# A nanobody on RL22 from Hepatospora eriocheir

The surface we are covering on RL22 has an acidic helix end, a short loop beside it, an aromatic patch and a nearby strand. Our binder is a nanobody that reaches this surface with its three CDR loops and some framework. Every structure and outcome here is computed by a prediction model rather than measured.

The target: MSNSEVLNQNDERTFTVNFKNQVEDGLITSQSLIDFLKDKVKIRNRKEVAMNEIAYVDNETGINIVTKRENLHKQNLKKYLQRFLKTKGYGQFCRVSGDGSDLIEFQYRNVQQEETNEQ

The starting nanobody: QVQLQESGGGLVQAGGSLKLSCTASGLTSSINVMGWFRQIARKKREFVASINIARGETNYLDSVKGRFIISRDDAKNTLYLQMNSLKPEDTAVYYCAALTLEYVGGRLIRRRYWGQGTQVTVSS

Modelled complex:
Amino acid sequence: MSNSEVLNQNDERTFTVNFKNQVEDGLITSQSLIDFLKDKVKIRNRKEVAMNEIAYVDNETGINIVTKRENLHKQNLKKYLQRFLKTKGYGQFCRVSGDGSDLIEFQYRNVQQEETNEQ
Amino acid sequence: QVQLQESGGGLVQAGGSLKLSCTASGLTSSINVMGWFRQIARKKREFVASINIARGETNYLDSVKGRFIISRDDAKNTLYLQMNSLKPEDTAVYYCAALTLEYVGGRLIRRRYWGQGTQVTVSS
């Protein structure tokens, strides 16, 4: 732990953020979220530390965020994610959901209809 | 419903430029996002660029950032894609897309619309 290891599996946390519908609808891309997080997320009030200690992995319909448990708490991550949606102009349509697990999802607010494909 | 009509495709040499247009008609007041997707032969349709209609916020595929510029003329209900520094790998059918988002009785109704597509061919 104290040597040169940056991450180990016992101290590591992986968040999964899913937003398949929003990607398919053209609202966002996984890379646009990754770029936002790299630009905004700080560890110990330092962006350089966050860039070195957080890994962002594109998984087509979302991203995975891998870091030490002490580096990023779920509540803070959800705040960054909601800020992302607001900055992109989708705050009134989408919310950030997550129920005590490491899974986080963007959801359209109050959707009652199945997904439609026009025409 | 919304109808989308693309234009501006064609043949261009590598390093050249094209400007695509997409005019929206019909029930356009509910359009919240417009964008461009492309279909490269024998591949899945991929996202290229989008714009939030109300806020003007844009998204781009990483490989086109700095080369392509999405914009909109609100008065004409027309979406543009300025394509600069074109490469042969940009060869594709380009589709205009619109997403409508509307609250009706507290329910969010979302729909996607596609144009017919316009061919862009970039020769080396």
């Amino acid at each position: 732990m104290s040597n040169s290891e940056v991450l180990n599996q016992n101290d590591e946390r992986t968040f999964t953020v899913n937003f398949k519908n929003q990607v398919e609808d053209g609202l966002i891309t996984s890379q646009s979220l990754i770029d936002f997080l790299k630009d905004k997320v700080k560890i110990r009030n330092r962006k350089e530390v966050a860039m070195n200690e957080i890994a962002y992995v594109d998984n087509e319909t979302g991203i995975n965020i891998v870091t030490k448990r002490e580096n990023l708490h779920k509540q803070n991550l959800k705040k960054y994610l909601q800020r992302f949606l607001k900055t992109k102009g989708y705050g009134q349509f989408c919310r950030v959901s997550g129920d005590g697990s490491d899974l986080i999802e963007f959801q359209y607010r109050n959707v009652q209809q199945e997904e439609t494909n026009e025409q | 419903q919304v109808q989308l009509q693309e234009s501006g495709g064609g043949l261009v040499q590598a390093g050249g430029s094209l400007k695509l247009s997409c005019t929206a008609s019909g029930l356009t007041s509910s359009i919240n996002v417009m964008g461009w997707f492309r279909q490269i032969a024998r591949k899945k349709r991929e996202f290229v660029a989008s714009i939030n209609i109300a806020r003007g916020e844009t998204n781009y595929l990483d490989s086109v950032k700095g080369r392509f510029i999405i914009s909109r003329d609100d008065a004409k209900n027309t979406l543009y894609l300025q394509m600069n520094s074109l490469k042969p790998e940009d060869t594709a059918v380009y589709y205009c897309a619109a997403l409508t988002l509307e609250y009706v009785g507290g329910r969010l109704i979302r729909r996607r619309y596609w144009g017919q597509g316009t061919q862009v061919t970039v020769s080396s």

Numbering runs sequentially along each chain, without an antibody scheme. At the outset, CDR2 lies along the target's G26 and L27, while CDR3 spans the target's acidic D25 and aromatic F93 and Y108. Each variant is made from the working design, our best so far, and compared with it.

## Around the target's L27 and F93

We begin with N32L in CDR1 and N59T in CDR2, which seem, in the prediction, to hurt binding. N32 only grazes the target's F93, but N59 hydrogen-bonds to the backbone of the target's L27, a bond the shorter threonine may not reach. The variant has no reliable pose, so we cannot apportion blame.

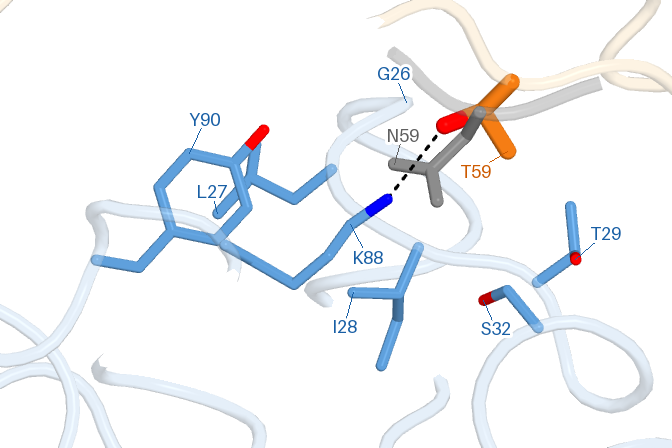
N59T near the target's L27 and T29, with the old side chain gray, the new one orange and target residues blue. Dashes in these pictures mark polar contacts in a single prediction; only those that persist from model to model count as bonds in the text.

With V33E in CDR1 and L108F in CDR3, the target is predicted to be engaged far more weakly. V33 rests against the target's L27 and Y90, an awkward place for a charge. L108 fits against the target's F93 and Y108, where a ring may be too bulky. The model cannot place this variant confidently.

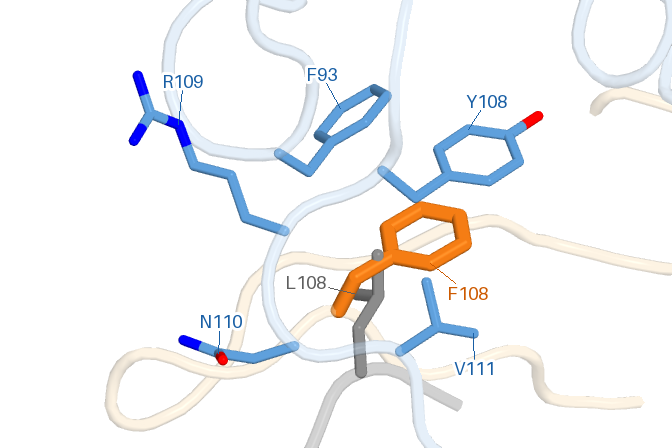
L108F among the target's F93, Y108 and N110.

Put simply, Y103R and R112N, both in CDR3, make this binder stick much less tightly in the model. Y103 lies on the target's F93 and hydrogen-bonds to the backbone of its Q92. R112 forms a salt bridge with the target's D25, which neutral asparagine cannot do. Either change could explain the uncertain pose.

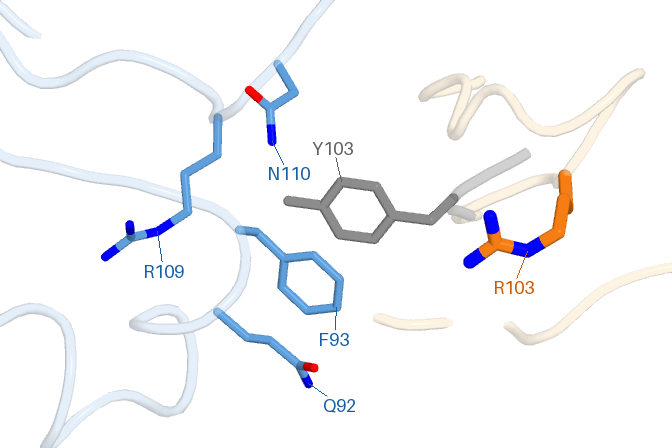
Y103R by the target's Q92 and F93, with the variant laid onto the earlier pose.

Now the binder is altered by L108F alone, and its predicted grip loosens. No dependable pose emerges. Leucine's backbone pairs with the target's N110, so a larger side chain might disturb both packing and pairing. The loss is smaller than with V33E included, suggesting that glutamate does harm of its own.

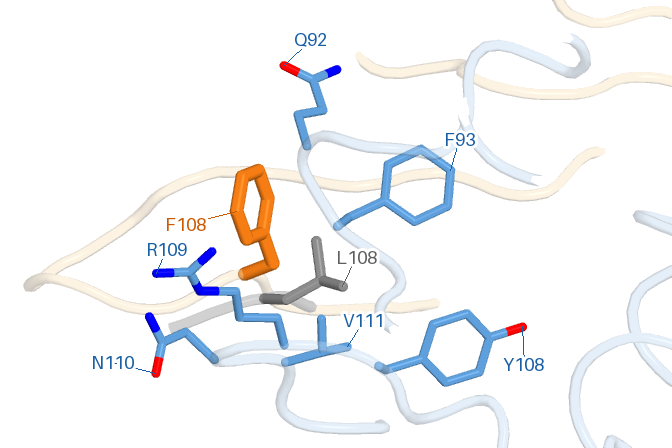
L108F beside the target's F93, Y108 and V111.

## CDR2 and its neighbours

Predicted affinity after R55L in CDR2 is essentially unchanged. Leucine sits against the target's G89 just as arginine does, and the binder's N59 picks up a hydrogen bond to the target's S32. The charge appears dispensable here, but with nothing gained we keep the starting design.

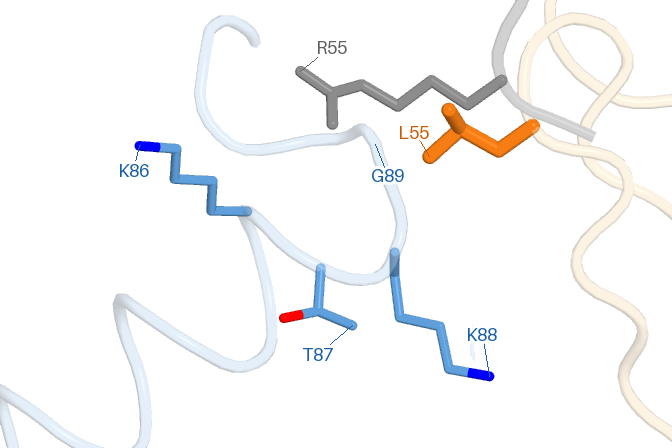
R55L near the target's K88 and G89.

Next come N52Q and N59D in CDR2 with L99I in CDR3, which seem to hurt predicted binding badly. Glutamine lengthens a side chain that touches the target's Y90, and isoleucine reshapes the one against its D25. Aspartate lacks the amide hydrogens that N59 can offer the target's L27 backbone. Without a credible pose, all remain suspects.

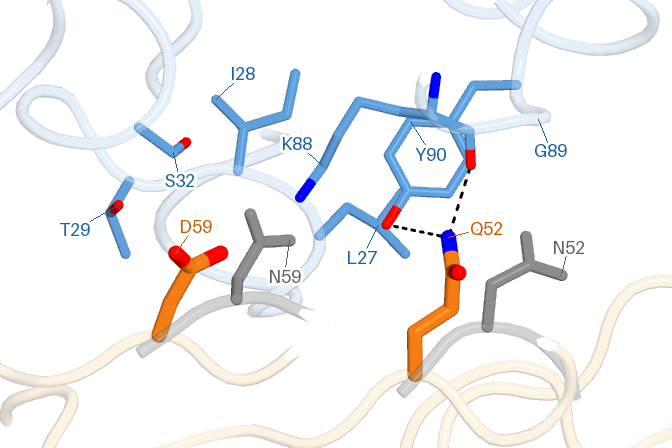
N59D and N52Q near the target's L27, T29 and Y90.

With N52Q joined by L99F and R110G in CDR3, modelled engagement is far worse. R110 forms a salt bridge with the target's D25 and leans on its Y108; glycine can do neither. Phenylalanine also adds bulk beside that aspartate. The pose is unresolved, and we cannot separate these effects from that of N52Q.

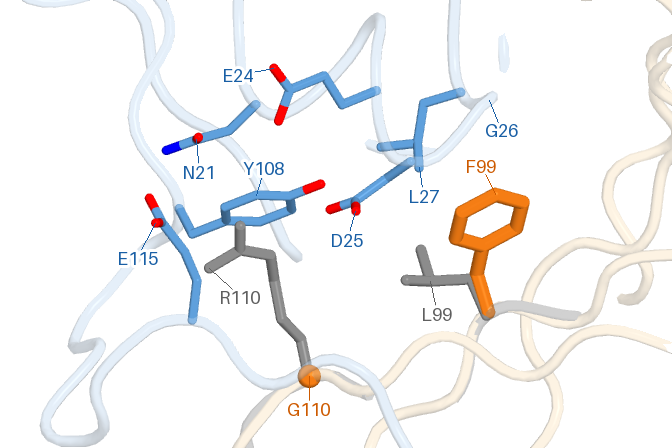
R110G and L99F around the target's D25 and Y108, with the variant laid onto the earlier pose.

N32D in CDR1, with S50H and N52F in CDR2, is expected to make the binder stick much less tightly. Little S50 nestles against the target's G26 and hydrogen-bonds to its backbone, while N52 meets the target's Y90. Rings at both positions may crowd this close approach, and aspartate adds charge near the target's F93. No trustworthy pose is available to check.

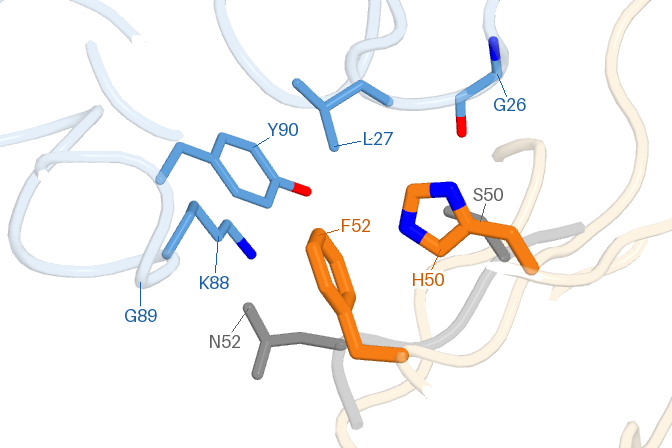
S50H and N52F by the target's G26, L27 and Y90.

## CDR3, from the acidic patch to the strand

The binder is next altered by R112K, and its predicted grip tightens. Lysine keeps the salt bridge to the target's D25, and a hydrogen bond appears to the backbone of the target's E24. A compact positive group may suit this helix end, though the new bond need not be the cause. R112K enters the working design.

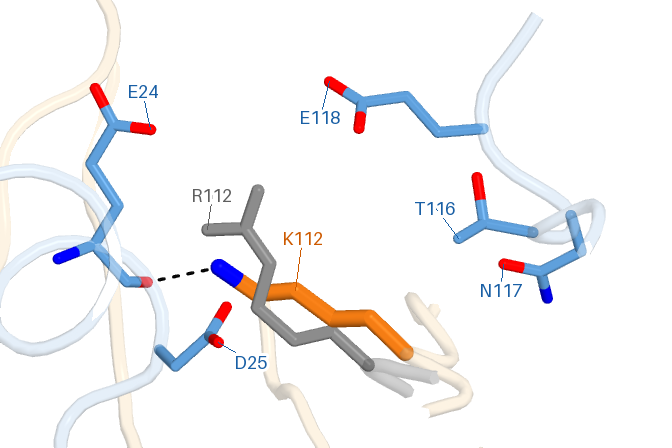
R112K beside the target's E24 and D25.

Computed affinity after L99I, L101A and Y113G, all in CDR3, is sharply reduced. L101 covers the target's F93 and Y108, and alanine would leave much of that surface bare. Y113 has no steady contact, though glycine could loosen the loop's base, and isoleucine changes the fit at the target's D25. With no settled pose, these remain inferences.

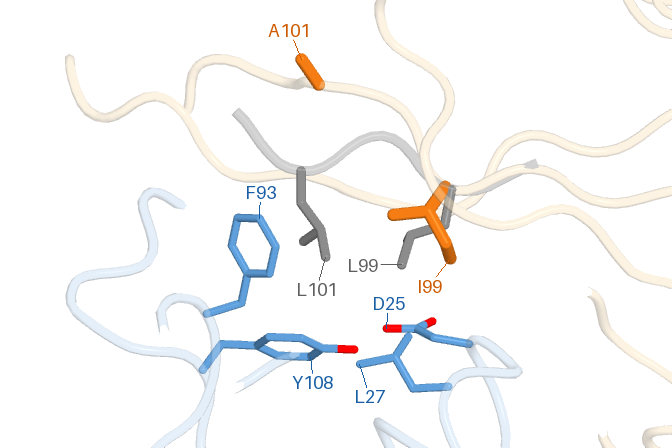
L99I and L101A near the target's D25, F93 and Y108, with the variant laid onto the earlier pose.

R107L in CDR3 seems neutral for predicted binding. Arginine only brushes the target's N110 and Q112, whereas leucine packs against both. Elsewhere, the binder's K112 loses its bond to the target's E24, and framework D62 leaves the target's Q31. Gains and losses may cancel, and the working design stays as it is.

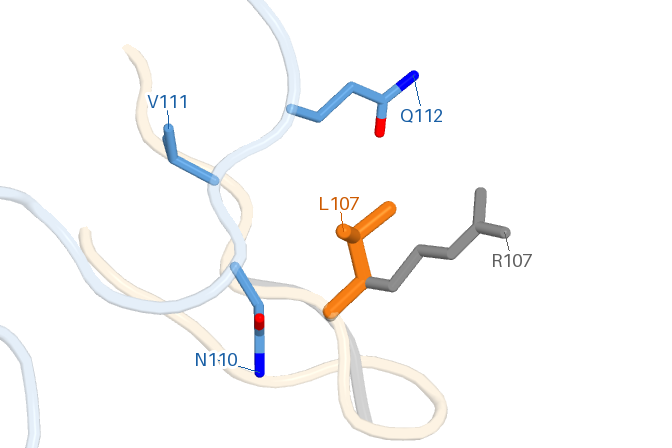
R107L along the target's N110, V111 and Q112.

With S50G in CDR2 and Y103P in CDR3, the model has the target engaged far less well. Glycine removes the serine hydroxyl beside the target's G26. Proline gives up tyrosine's contacts with the target's Q92 and F93 and constrains the loop's backbone. Either could be why the binder finds no convincing position.

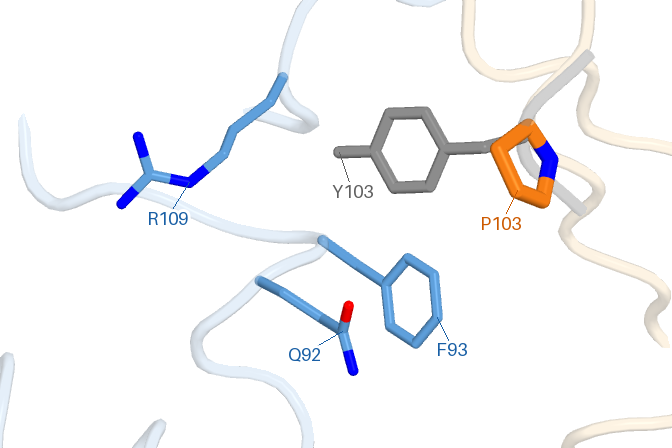
Y103P next to the target's Q92 and F93.

Put simply, G106F and R110G in CDR3 make for a much weaker predicted hold. G106 scarcely meets the target's N110, and a large ring may not suit that spot. R110G again removes a salt bridge to the target's D25. Both variants carrying it lack a reliable pose, which casts suspicion on it without isolating it.

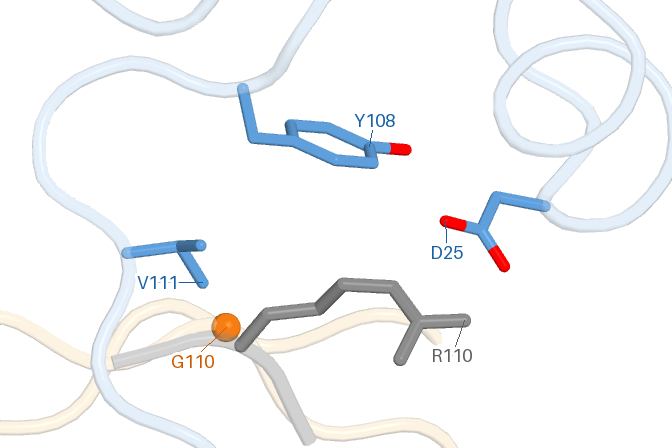
R110G near the target's D25 and Y108, with the variant laid onto the earlier pose.

The binder now takes L99V, Y103L and G106D, all in CDR3, and its modelled grip is tightened. Valine still touches the target's D25. Leucine packs on the target's Q92 and F93 without tyrosine's hydrogen bond, so nonpolar cover may be enough there. The backbone of D106 bonds to the target's N110, although the binder's N59 loses its bond to the target's L27. We carry all three mutations forward and credit them jointly.

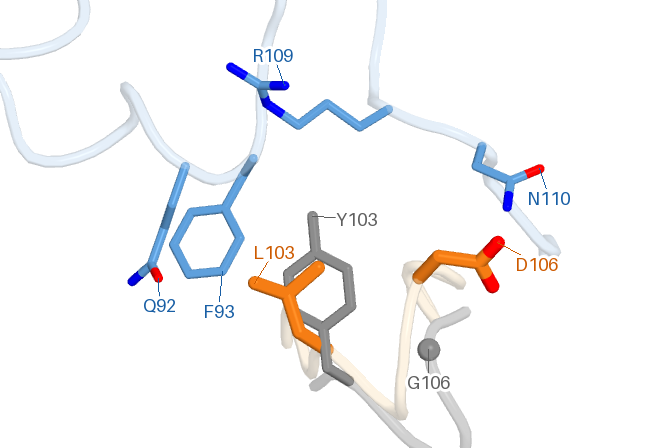
Y103L and G106D near the target's Q92, F93 and N110.

## The centre and rim of the interface

Predicted affinity after V99H in CDR3 is greatly reduced. Yet histidine keeps the contact with the target's D25, bonds to its backbone and reaches the target's L27. The cost may lie nearby: the binder's V33 leaves the target's G26, and framework F37 and F47 leave its E24 and T29. I read this as a ring shifting an interface that accommodates valine or leucine.

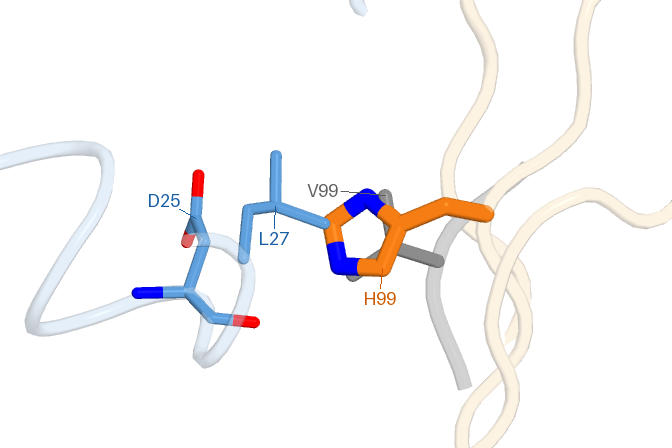
V99H beside the target's D25 and L27.

L101E, L108D and Y113N in CDR3 seem very damaging to predicted binding. Both leucines lie on the target's F93 and Y108, with L108 also reaching its V111. Acids there would probably shed water without finding a compensating charge. Y113 only skims the target's E115 and N117, but the undetermined pose leaves each mutation's share unknown.

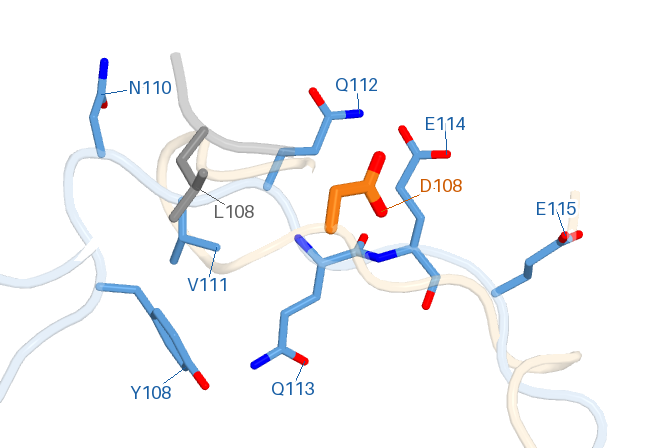
L108D along the target's Y108, N110 and V111, with the variant laid onto the earlier pose.

With L103Y, D106R and K112R in CDR3, computed engagement is far worse. Two of these restore starting residues. Tyrosine regains its bond to the target's Q92, and R112 holds the target's D25 and even its E24, so that backbone bond is not unique to lysine. R106 hardly touches the target's N110, while the binder's V33, F37 and S50 lose packing. Those losses may matter, but the contacts do not single out a mutation.

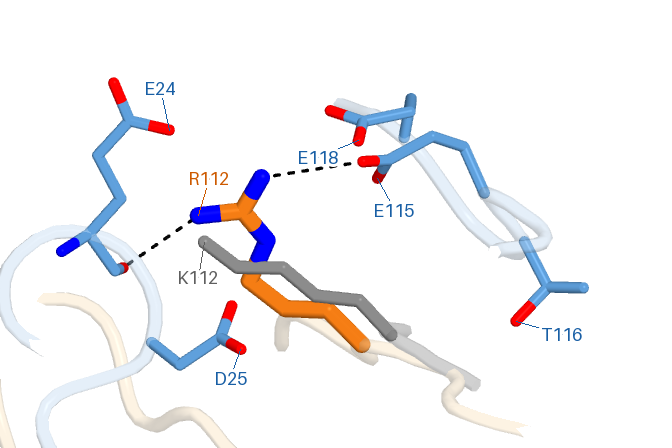
K112R among the target's E24, D25 and T116.

E57D in CDR2 and R107L in CDR3 together make the binder stick more tightly in the prediction. The shorter aspartate gives up a salt bridge to the target's K88, while leucine settles on the target's N110. The binder's N59 regains its bond to the target's L27, and R110 moves from the target's Y108 toward its Q113 and E114. R107L alone was neutral in an earlier background, so neither mutation can claim the gain. We keep both.

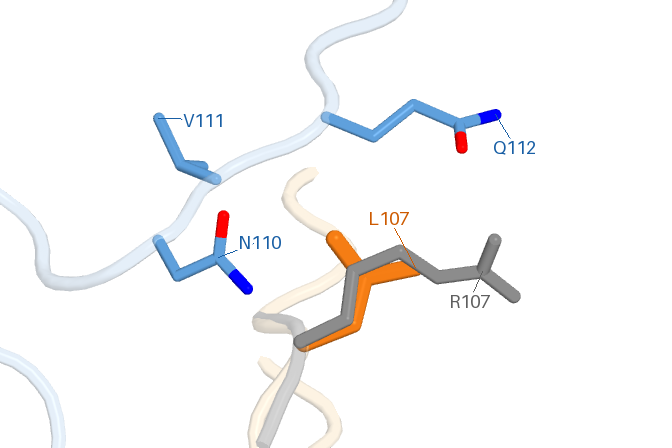
R107L against the target's N110, V111 and Q112.

## What this surface asks for

The best design overall carries E57D, L99V, Y103L, G106D, R107L and R112K. It is predicted to bind far better than the start, with a moderately confident interface.

Its sequence: QVQLQESGGGLVQAGGSLKLSCTASGLTSSINVMGWFRQIARKKREFVASINIARGDTNYLDSVKGRFIISRDDAKNTLYLQMNSLKPEDTAVYYCAAVTLELVGDLLIRRKYWGQGTQVTVSS

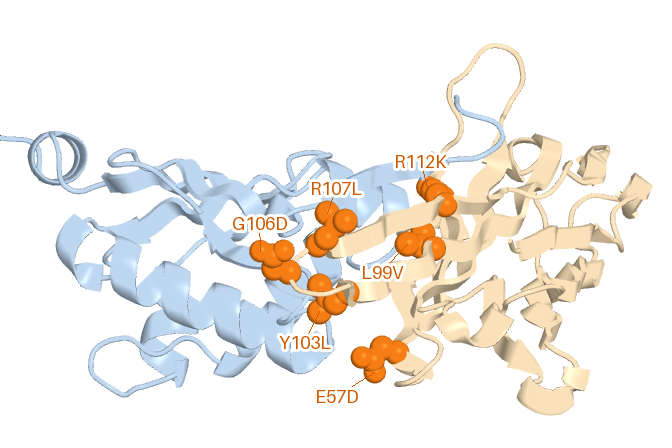
The whole final complex, with the target pale blue, the binder pale orange and side chains that differ from the start as orange spheres.

The predictions favor positive side chains at binder positions 110 and 112, facing the target's D25, with lysine preferred at 112. They favor nonpolar cover for the target's F93 from positions 101, 103 and 108, with leucine at each in the best design. CDR3 also pairs backbone to backbone with the target from N110 to T116, so the shape of that loop probably matters too.

Near the target's D25 to L27, the favored side chains are modest: valine at binder positions 33 and 99, serine at 50 and asparagine at 59. Positions 55 and 107 appear tolerant of either arginine or leucine.

The clearest things to avoid are histidine at binder position 99 and phenylalanine at 108, each unfavorable on its own. Combined mutations also argue, less directly, against acids on the aromatic patch and against removing the positive charges beside the target's D25.